Designing a minibinder against an acidic face of a DUF2004 protein

The site on this DUF2004 domain-containing protein from Clostridiaceae is crowded with aspartates and glutamates, with a few leucine, isoleucine and tyrosine side chains among them. A binder has to cover the nonpolar groups while leaving the carboxylates access to water or to suitable partners. The one examined here is a 94-residue minibinder that faces the site mainly with helices 1 and 4.

Target sequence: MKSKIIDYLNDNDLDDIKEIKVSEKDVFVLKLNYYFDSLEIEGANSYAKDECEEGEESIEFYEDFILPYLSDSAVDNVEDIVRDVCEELDLEYQLISFDIDVEESEYNTFIIAFYERDKEFDLEDYITEII

Starting binder sequence: PSREYIKELRKRVLRAMASLIDIDFESPEEVIDVVARRIYERLKEELGGELKVSYEEIREEALRTFFGSEYDPRDKGQLVLGIVKVVRKVLRRL

Backbone model:
Amino acid sequence: MKSKIIDYLNDNDLDDIKEIKVSEKDVFVLKLNYYFDSLEIEGANSYAKDECEEGEESIEFYEDFILPYLSDSAVDNVEDIVRDVCEELDLEYQLISFDIDVEESEYNTFIIAFYERDKEFDLEDYITEII
Amino acid sequence: PSREYIKELRKRVLRAMASLIDIDFESPEEVIDVVARRIYERLKEELGGELKVSYEEIREEALRTFFGSEYDPRDKGQLVLGIVKVVRKVLRRL
């Protein structure tokens, strides 16, 4: 099961996958990266130019427009991939998206937990073990 | 094909899609065939007779993304996200 999940995610353009051990039993936690394509970067710039009233030289251009646009793209794509593998394997998931690092904005990092549908689990309770 | 080949192929297909950002689409119907045709033609150039995804299959992904889903092509940000999603889904089928 674990290797099937990792292989599927790798085959779907999610990279730098590492298992994170947590104190909870019967949960499989991964840390991974979604790398942006050039078109996503172009889209973010086009969106920010249209929406940012403060202009291209402002702090708001990057922080309030570029990065949120990229984050939305990453979350949408990652969840689509993760839902597909969870449907195949009859699993539930929870996901945490890290803030995109302004100095390393080529990718977005995720923590994803996979577990059986009848398990009660809250990934937020294990944040200190992950970070 | 290897994961690295698919990643390079994706970059090339998305580069070919970039000019579509400048088009003011009025409806989902306008965008579906344009997106699907551009993806198909570029994949045909790259893979030739080895292309195992049909135009109709690509069009189906574009239809699902733009016609009855969350991506409104009249919004340029959503148009880009929709295009990226279609390309990524099509390449998963290779």
């Amino acid at each position: 099961m674990k290797s099937k999940i990792i292989d599927y995610l790798n085959d779907n353009d999610l990279d730098d996958i590492k298992e994170i051990k947590v104190s909870e039993k019967d949960v499989f936690v991964l840390k991974l990266n979604y790398y942006f394509d050039s078109l996503e970067i172009e889209g973010a710039n086009s969106y920010a130019k249209d929406e940012c009233e403060e202009g291209e030289e402002s702090i708001e251009f990057y922080e309030d427009f570029i990065l949120p646009y990229l984050s939305d793209s990453a979350v949408d794509n990652v969840e689509d991939i993760v839902r597909d593998v969870c449907e195949e394997l009859d699993l539930e998931y929870q996901l945490i998206s890290f803030d995109i690092d302004v100095e390393e904005s080529e990718y977005n990092t995720f923590i994803i937990a996979f577990y059986e549908r009848d398990k009660e689990f809250d990934l937020e309770d294990y944040i200190t073990e992950i970070i | 094909p290897s994961r690295e080949y698919i990643k390079e192929l994706r970059k090339r297909v998305l580069r070919a899609m970039a000019s579509l950002i400048d088009i003011d689409f009025e409806s989902p119907e306008e965008v579906i065939d344009v997106v699907a045709r551009r993806i198909y033609e570029r994949l045909k150039e790259e893979l030739g007779g080895e292309l195992k995804v049909s135009y109709e299959e690509i069009r189906e992904e574009a239809l699902r993304t733009f016609f009855g889903s969350e991506y409104d092509p009249r919004d340029k940000g959503q148009l880009v996200l929709g295009i990226v999603k279609v390309v990524r889904k099509v390449l998963r089928r290779l």

All structures and binding changes here come from computational prediction, with nothing measured at the bench. Each design alters the running best, initially the starting binder, and every substitution is in the binder.

The p.Arg88Trp substitution, in helix 4, compromises predicted affinity for the target. Arginine forms salt bridges with target Asp13 and Asp37 and hydrogen bonds to Tyr34 and the Tyr35 backbone. Tryptophan lies against target Tyr34 and Ile81 but keeps none of those polar links. A neutral ring is probably a poor exchange for a flexible cation among so many acids, and the starting binder stays.

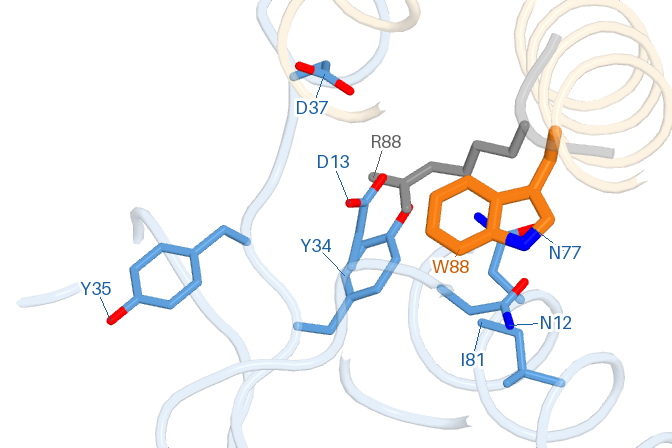
The p.Arg88Trp substitution near target Asp13, Tyr34, Asp37 and Ile81, with the old side chain gray, the new one orange and target residues blue. In every panel, a dashed line is a polar contact in that particular model; the description keeps to bonds found in a majority of the models.

Next is p.Arg92Asn, also in helix 4, and this variant and the running best are predicted to bind about the same. The shorter asparagine keeps the hydrogen bond to target Asn12 while giving up arginine's packing against Asn12 and Ile81. Neither the reach nor the charge seems essential here. The substitution is not adopted.

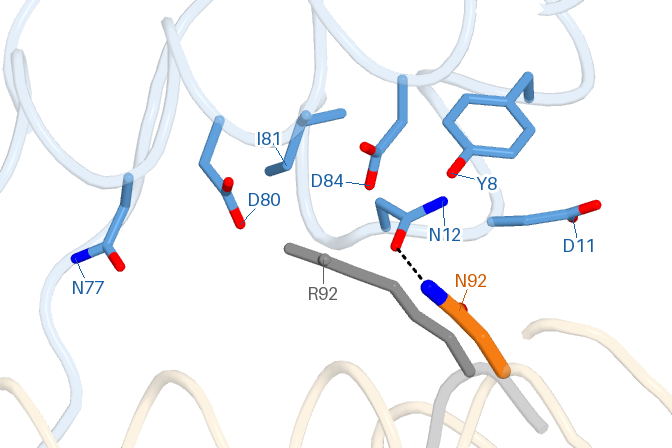
Binder p.Arg92Asn with target Asn12, Asp80, Ile81 and Asp84.

Computationally, the binder carrying p.Ile21Met in helix 1 binds far more favorably than the running best. Isoleucine touches target Leu39, whereas methionine rests against Glu42. Elsewhere, binder Arg88 picks up target Asn77 and binder Val84 loses Leu39. A longer, unbranched side chain may settle more easily along the target helix, although these modest shifts hardly account for so large a gain. Met21 is carried forward.

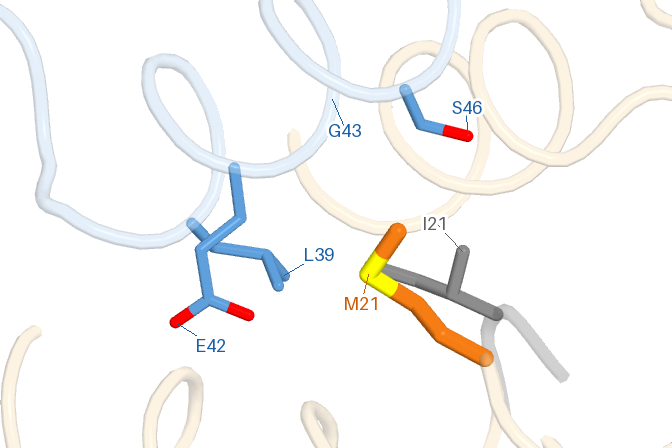
Binder p.Ile21Met beside target Leu39, Glu42, Gly43 and Ser46.

Combining p.Ala18Leu in helix 1 with p.Val84His in helix 4 severely compromises predicted affinity. Leucine packs against target Leu39 and Glu42, which alanine only grazes. Histidine keeps valine's contact with target Glu40 and adds a hydrogen bond to Asp37. However, binder Arg10 loses its salt bridge to target Asp37, and binder Lys85 loses those to Asp76 and Asp80, while binder Arg3 gains two. The added bulk may unsettle the fit, but neither substitution can be blamed separately. Both are dropped.

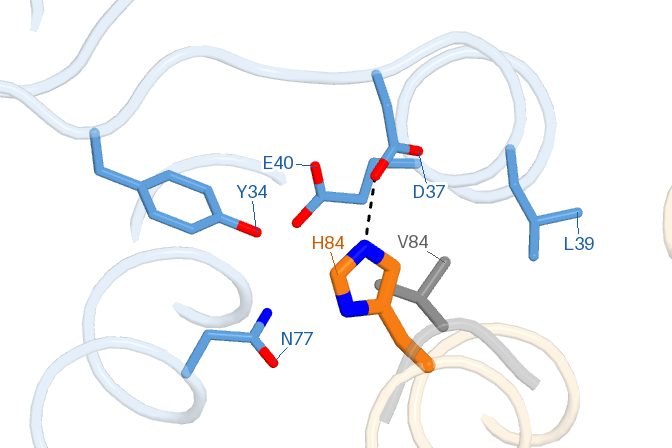
Binder p.Val84His with target Asp37, Leu39 and Glu40.

With p.Arg3Glu, near the start of helix 1, the variant is expected to bind more weakly than the running best. Arginine lies against target Asn10 and Asp11 and pairs with Asp15; glutamate retains only the Asn10 contact. Binder Arg10 and Arg88 also lose their bridges to target Asp37. Placing a negative charge beside an acidic stretch is the likely cost, and Arg3 stays.

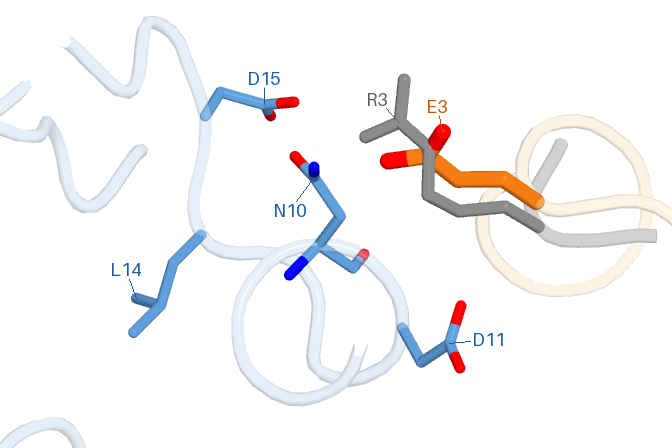
Binder p.Arg3Glu near target Asn10, Asp11 and Asp15.

The design carrying p.Arg10Gln in helix 1 and p.Lys89Glu in helix 4 binds, computationally, far less favorably than the running best. Glutamine offers one hydrogen bond to target Asp13, where arginine makes salt bridges with both Asp13 and Asp37. Lys89 only brushes target Asp80, but its replacement brings a carboxylate close to Asp84. Lost attraction and new repulsion could both contribute, in unknown proportions. The running best is unchanged.

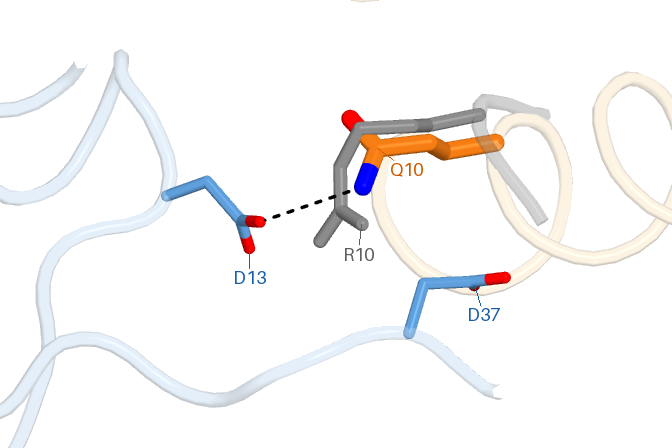
Binder p.Arg10Gln with target Asp13 and Asp37.

Together, p.Ala18Lys in helix 1 and p.Leu81Lys in helix 4 boost predicted affinity. Where alanine scarcely reaches the target, Lys18 runs along Ser38, Leu39 and Glu42, hydrogen bonding to the serine and forming a salt bridge with the glutamate. Lys81 keeps leucine's contact with target Tyr69 but not with Ser73. Lysine plausibly suits this surface because it combines a hydrocarbon stem with a positive tip. The gain belongs to the pair, and both enter the running best.

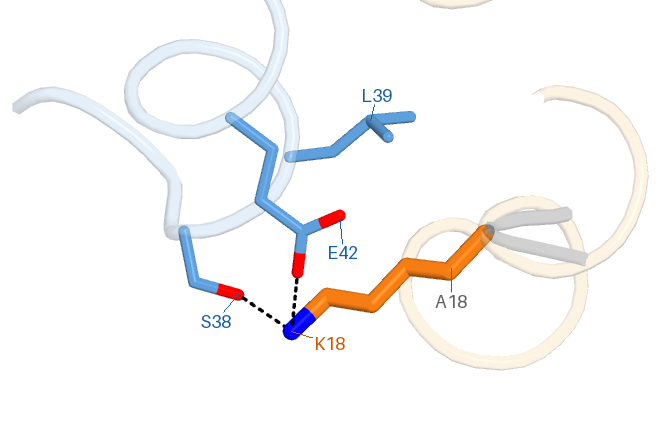
Binder p.Ala18Lys beside target Ser38, Leu39 and Glu42.

The variant with p.Arg3Ser and p.Arg92Tyr, at opposite ends of the binder sequence, is predicted to bind about as well as the running best. Serine still touches target Asn10 and replaces the salt bridge to Asp11 with a hydrogen bond. Tyrosine leaves arginine's target partners, Asn12, Ile81 and Asp84, to lie against Tyr8 and Asp11. Unless the effects cancel, both positions tolerate a neutral residue, which suggests that the earlier trouble with Glu3 comes from its negative charge. Neither substitution is kept.

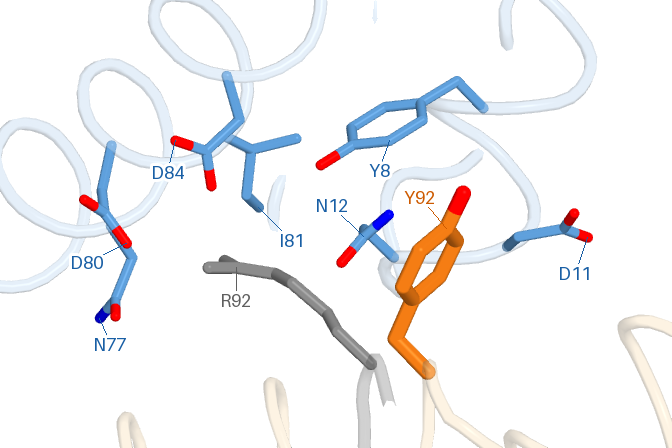
Binder p.Arg92Tyr with target Tyr8, Asp11, Asn12, Ile81 and Asp84.

In the model, the binder carrying p.Lys11Arg in helix 1 and p.Gly77Asp in helix 4 binds much less favorably than the running best. Either side chain at position 11 merely skims target Asp37. Asp77 preserves glycine's backbone hydrogen bond to target Tyr69 and adds packing against Tyr47 and Tyr69, while nearby binder Val80 loses touch with target Gly43. A carboxylate wedged into a close approach between the chains is the likelier culprit, though it is not tested alone. Both are set aside.

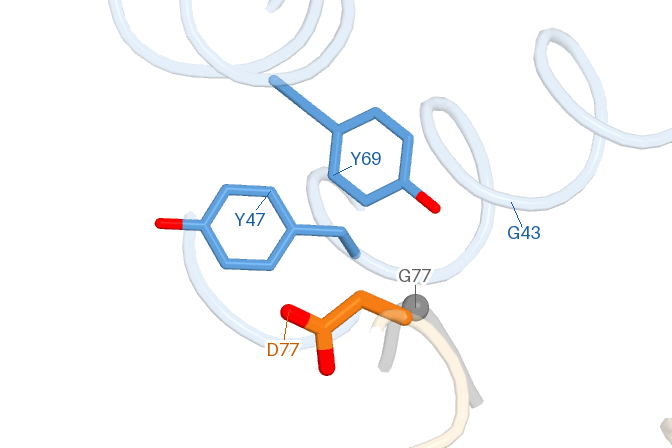
Binder p.Gly77Asp near target Gly43, Tyr47 and Tyr69.

The helix 1 pair p.Arg10Lys and p.Lys18Phe raises predicted affinity. Lys10 keeps the salt bridge to target Asp13, though not arginine's packing against it. Phe18 covers target Ser38, Leu39 and Glu42 without the polar bonds that lysine makes there. Binder Met21 now also reaches target Leu39, and binder Val80 reaches Glu40, while binder Arg88 leaves Asp13 and Tyr34 and lies against Asp80. Covering the patch around target Leu39 may matter more than pairing charges there, although the two substitutions are not separated. Both are carried forward.

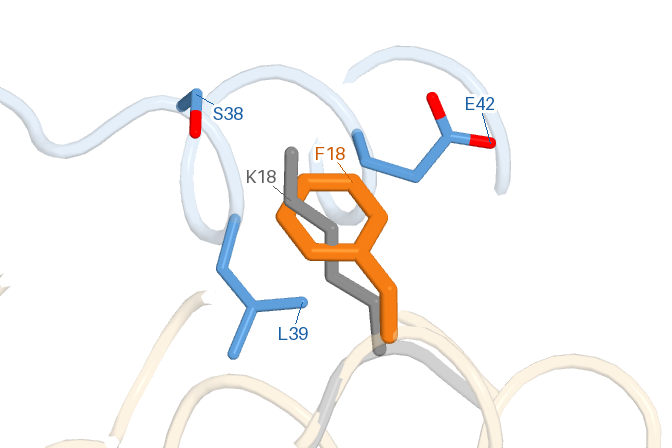
Binder p.Lys18Phe beside target Ser38, Leu39 and Glu42.

For p.Leu14Arg in helix 1, the prediction is weaker binding than the running best. Leucine sits against target Asp37 and Leu39. Arginine gains salt bridges with Asp13 and Asp37 but abandons Leu39, and binder Met21 loses that contact too. Even on this acidic target, extra ion pairs apparently fail to repay the loss of nonpolar packing. Leu14 stays.

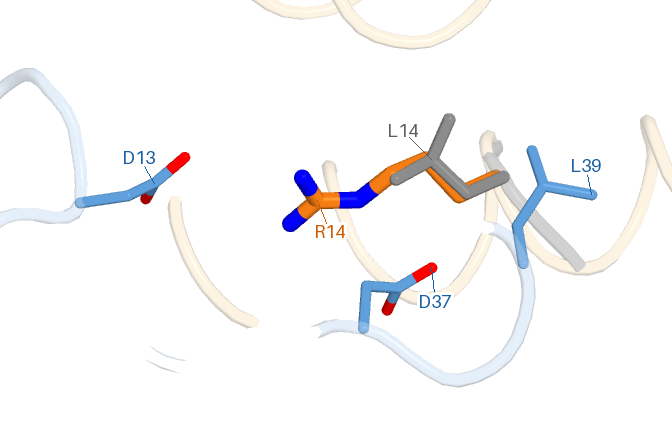
Binder p.Leu14Arg with target Asp13, Asp37 and Leu39.

Computationally, the design with p.Met21Thr binds less favorably than the running best. Methionine spans target Leu39 and Glu42, while threonine only just reaches Leu39. Both threonine and the original isoleucine are shorter and branch at the beta carbon, so methionine's length and flexibility are the probable advantage. Met21 is retained.

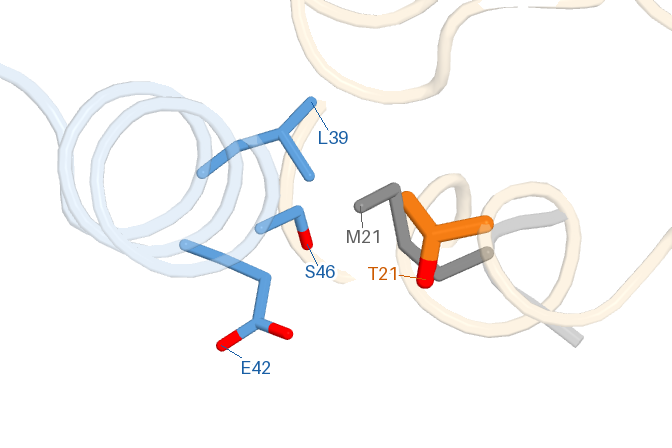
Binder p.Met21Thr beside target Leu39, Glu42 and Ser46.

Pairing p.Lys11Tyr in helix 1 with p.Lys85Met in helix 4 leaves predicted affinity essentially intact. Tyrosine, like lysine, hardly engages target Asp37. Met85 lies against target Asp76, Asn77 and Asp80, whereas Lys85 only grazes Asp80. Meanwhile, binder Leu14 loses target Leu39 and binder Lys89 loses its bridge to Asp84. The new packing may be offset by those losses, or be worth little on so polar a patch. The pair is not adopted.

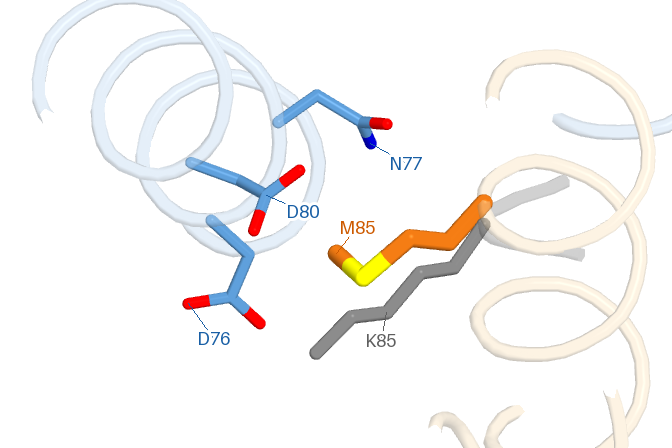
Binder p.Lys85Met near target Asp76, Asn77 and Asp80.

With p.Lys76His in helix 4, the variant and the running best are expected to bind alike. Both side chains make only glancing contact with target Ser46, so the position seems peripheral. Binder Met21 slips off target Leu39 without an evident penalty, a caution against reading too much into any one contact. Lys76 stays.

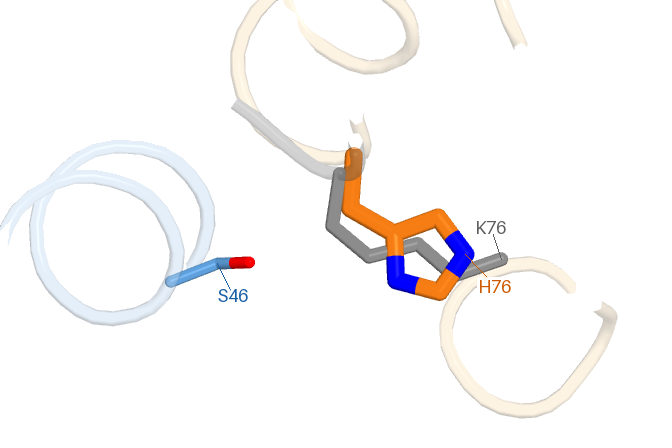
Binder p.Lys76His with target Ser46.

The binder carrying p.Lys10Thr in helix 1 and p.Ile83Pro in helix 4 is modelled to bind far less favorably than the running best. No reliable bound arrangement emerges, so its contacts cannot be read. Beforehand, Lys10 pairs with target Asp13 and Ile83 lightly touches target Leu39. Threonine cannot form that salt bridge, and proline, lacking a backbone NH, tends to disrupt helices. Either could be responsible, and both are discarded.

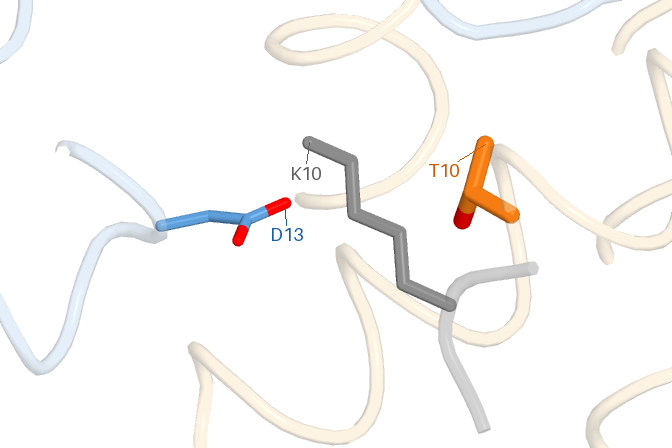
Binder p.Lys10Thr near target Asp13, with the variant overlaid on the earlier design's pose.

The p.Val80Tyr substitution in helix 4 sharply compromises predicted affinity, and the placement of the binder is again too uncertain to interpret. Valine nestles against target Leu39, Glu40 and Gly43. Because glycine has no side chain, the helices can approach closely here, and a tyrosine ring probably does not fit. Val80 is retained.

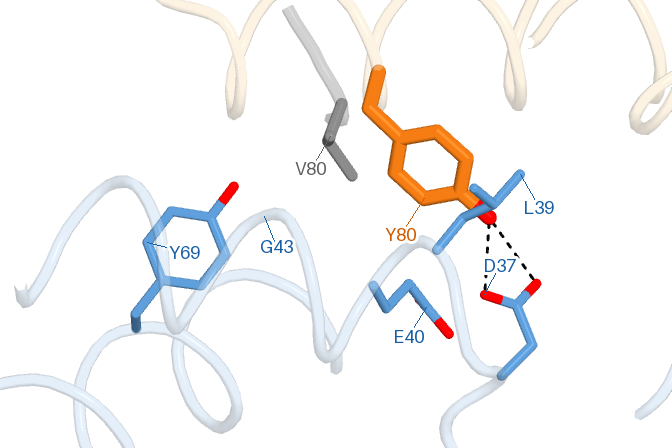
Binder p.Val80Tyr with target Asp37, Leu39, Glu40, Gly43 and Tyr69.

The best design overall is therefore the one produced by p.Arg10Lys and p.Lys18Phe. Relative to the start it carries p.Arg10Lys, p.Ala18Phe, p.Ile21Met and p.Leu81Lys, and it is predicted to bind far better, with a confidently modelled interface.

Final binder sequence: PSREYIKELKKRVLRAMFSLMDIDFESPEEVIDVVARRIYERLKEELGGELKVSYEEIREEALRTFFGSEYDPRDKGQLVKGIVKVVRKVLRRL

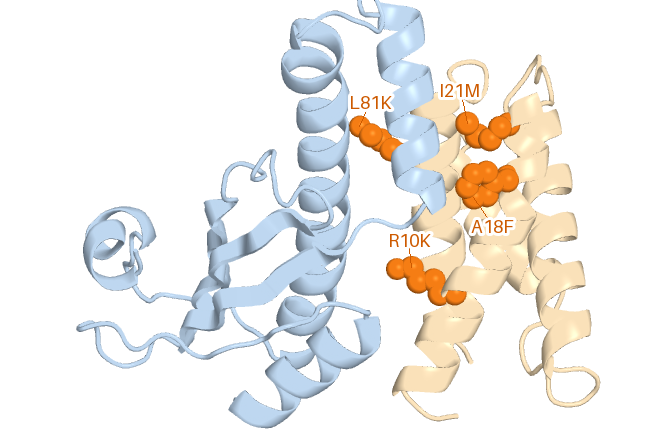
The whole final complex, with the target pale blue, the binder pale orange and side chains that differ from the start as orange spheres.

For this target, the predictions favor a nonpolar cluster around its Leu39, bordered by positive charge. On binder helix 1, that means leucine at 14, a large side chain such as phenylalanine at 18, and a long, flexible methionine at 21. The evidence is most direct at 14 and 21, since position 18 is only varied alongside other substitutions. On helix 4, the favored arrangement keeps a compact valine at 80 against target Gly43, valine at 84 against Glu40, and glycine at 77 and lysine at 81 beside Tyr69.

Around that cluster, the predictions favor basic binder residues at 10, facing target Asp13, and at 88 and 89, which finish beside target Asp80 and Asp84. Binder Arg3 and Lys7 meet target Asp11 and Asp15, though position 3 seems to accept serine. Binder positions 11, 76, 85 and 92 appear permissive. The predictions disfavor bulk at 80, tryptophan at 88, a short branched residue at 21, arginine in place of Leu14, and an acid at 3. On the less direct evidence of paired substitutions, they also disfavor acids at 77 and 89, histidine at 84 and proline within helix 4.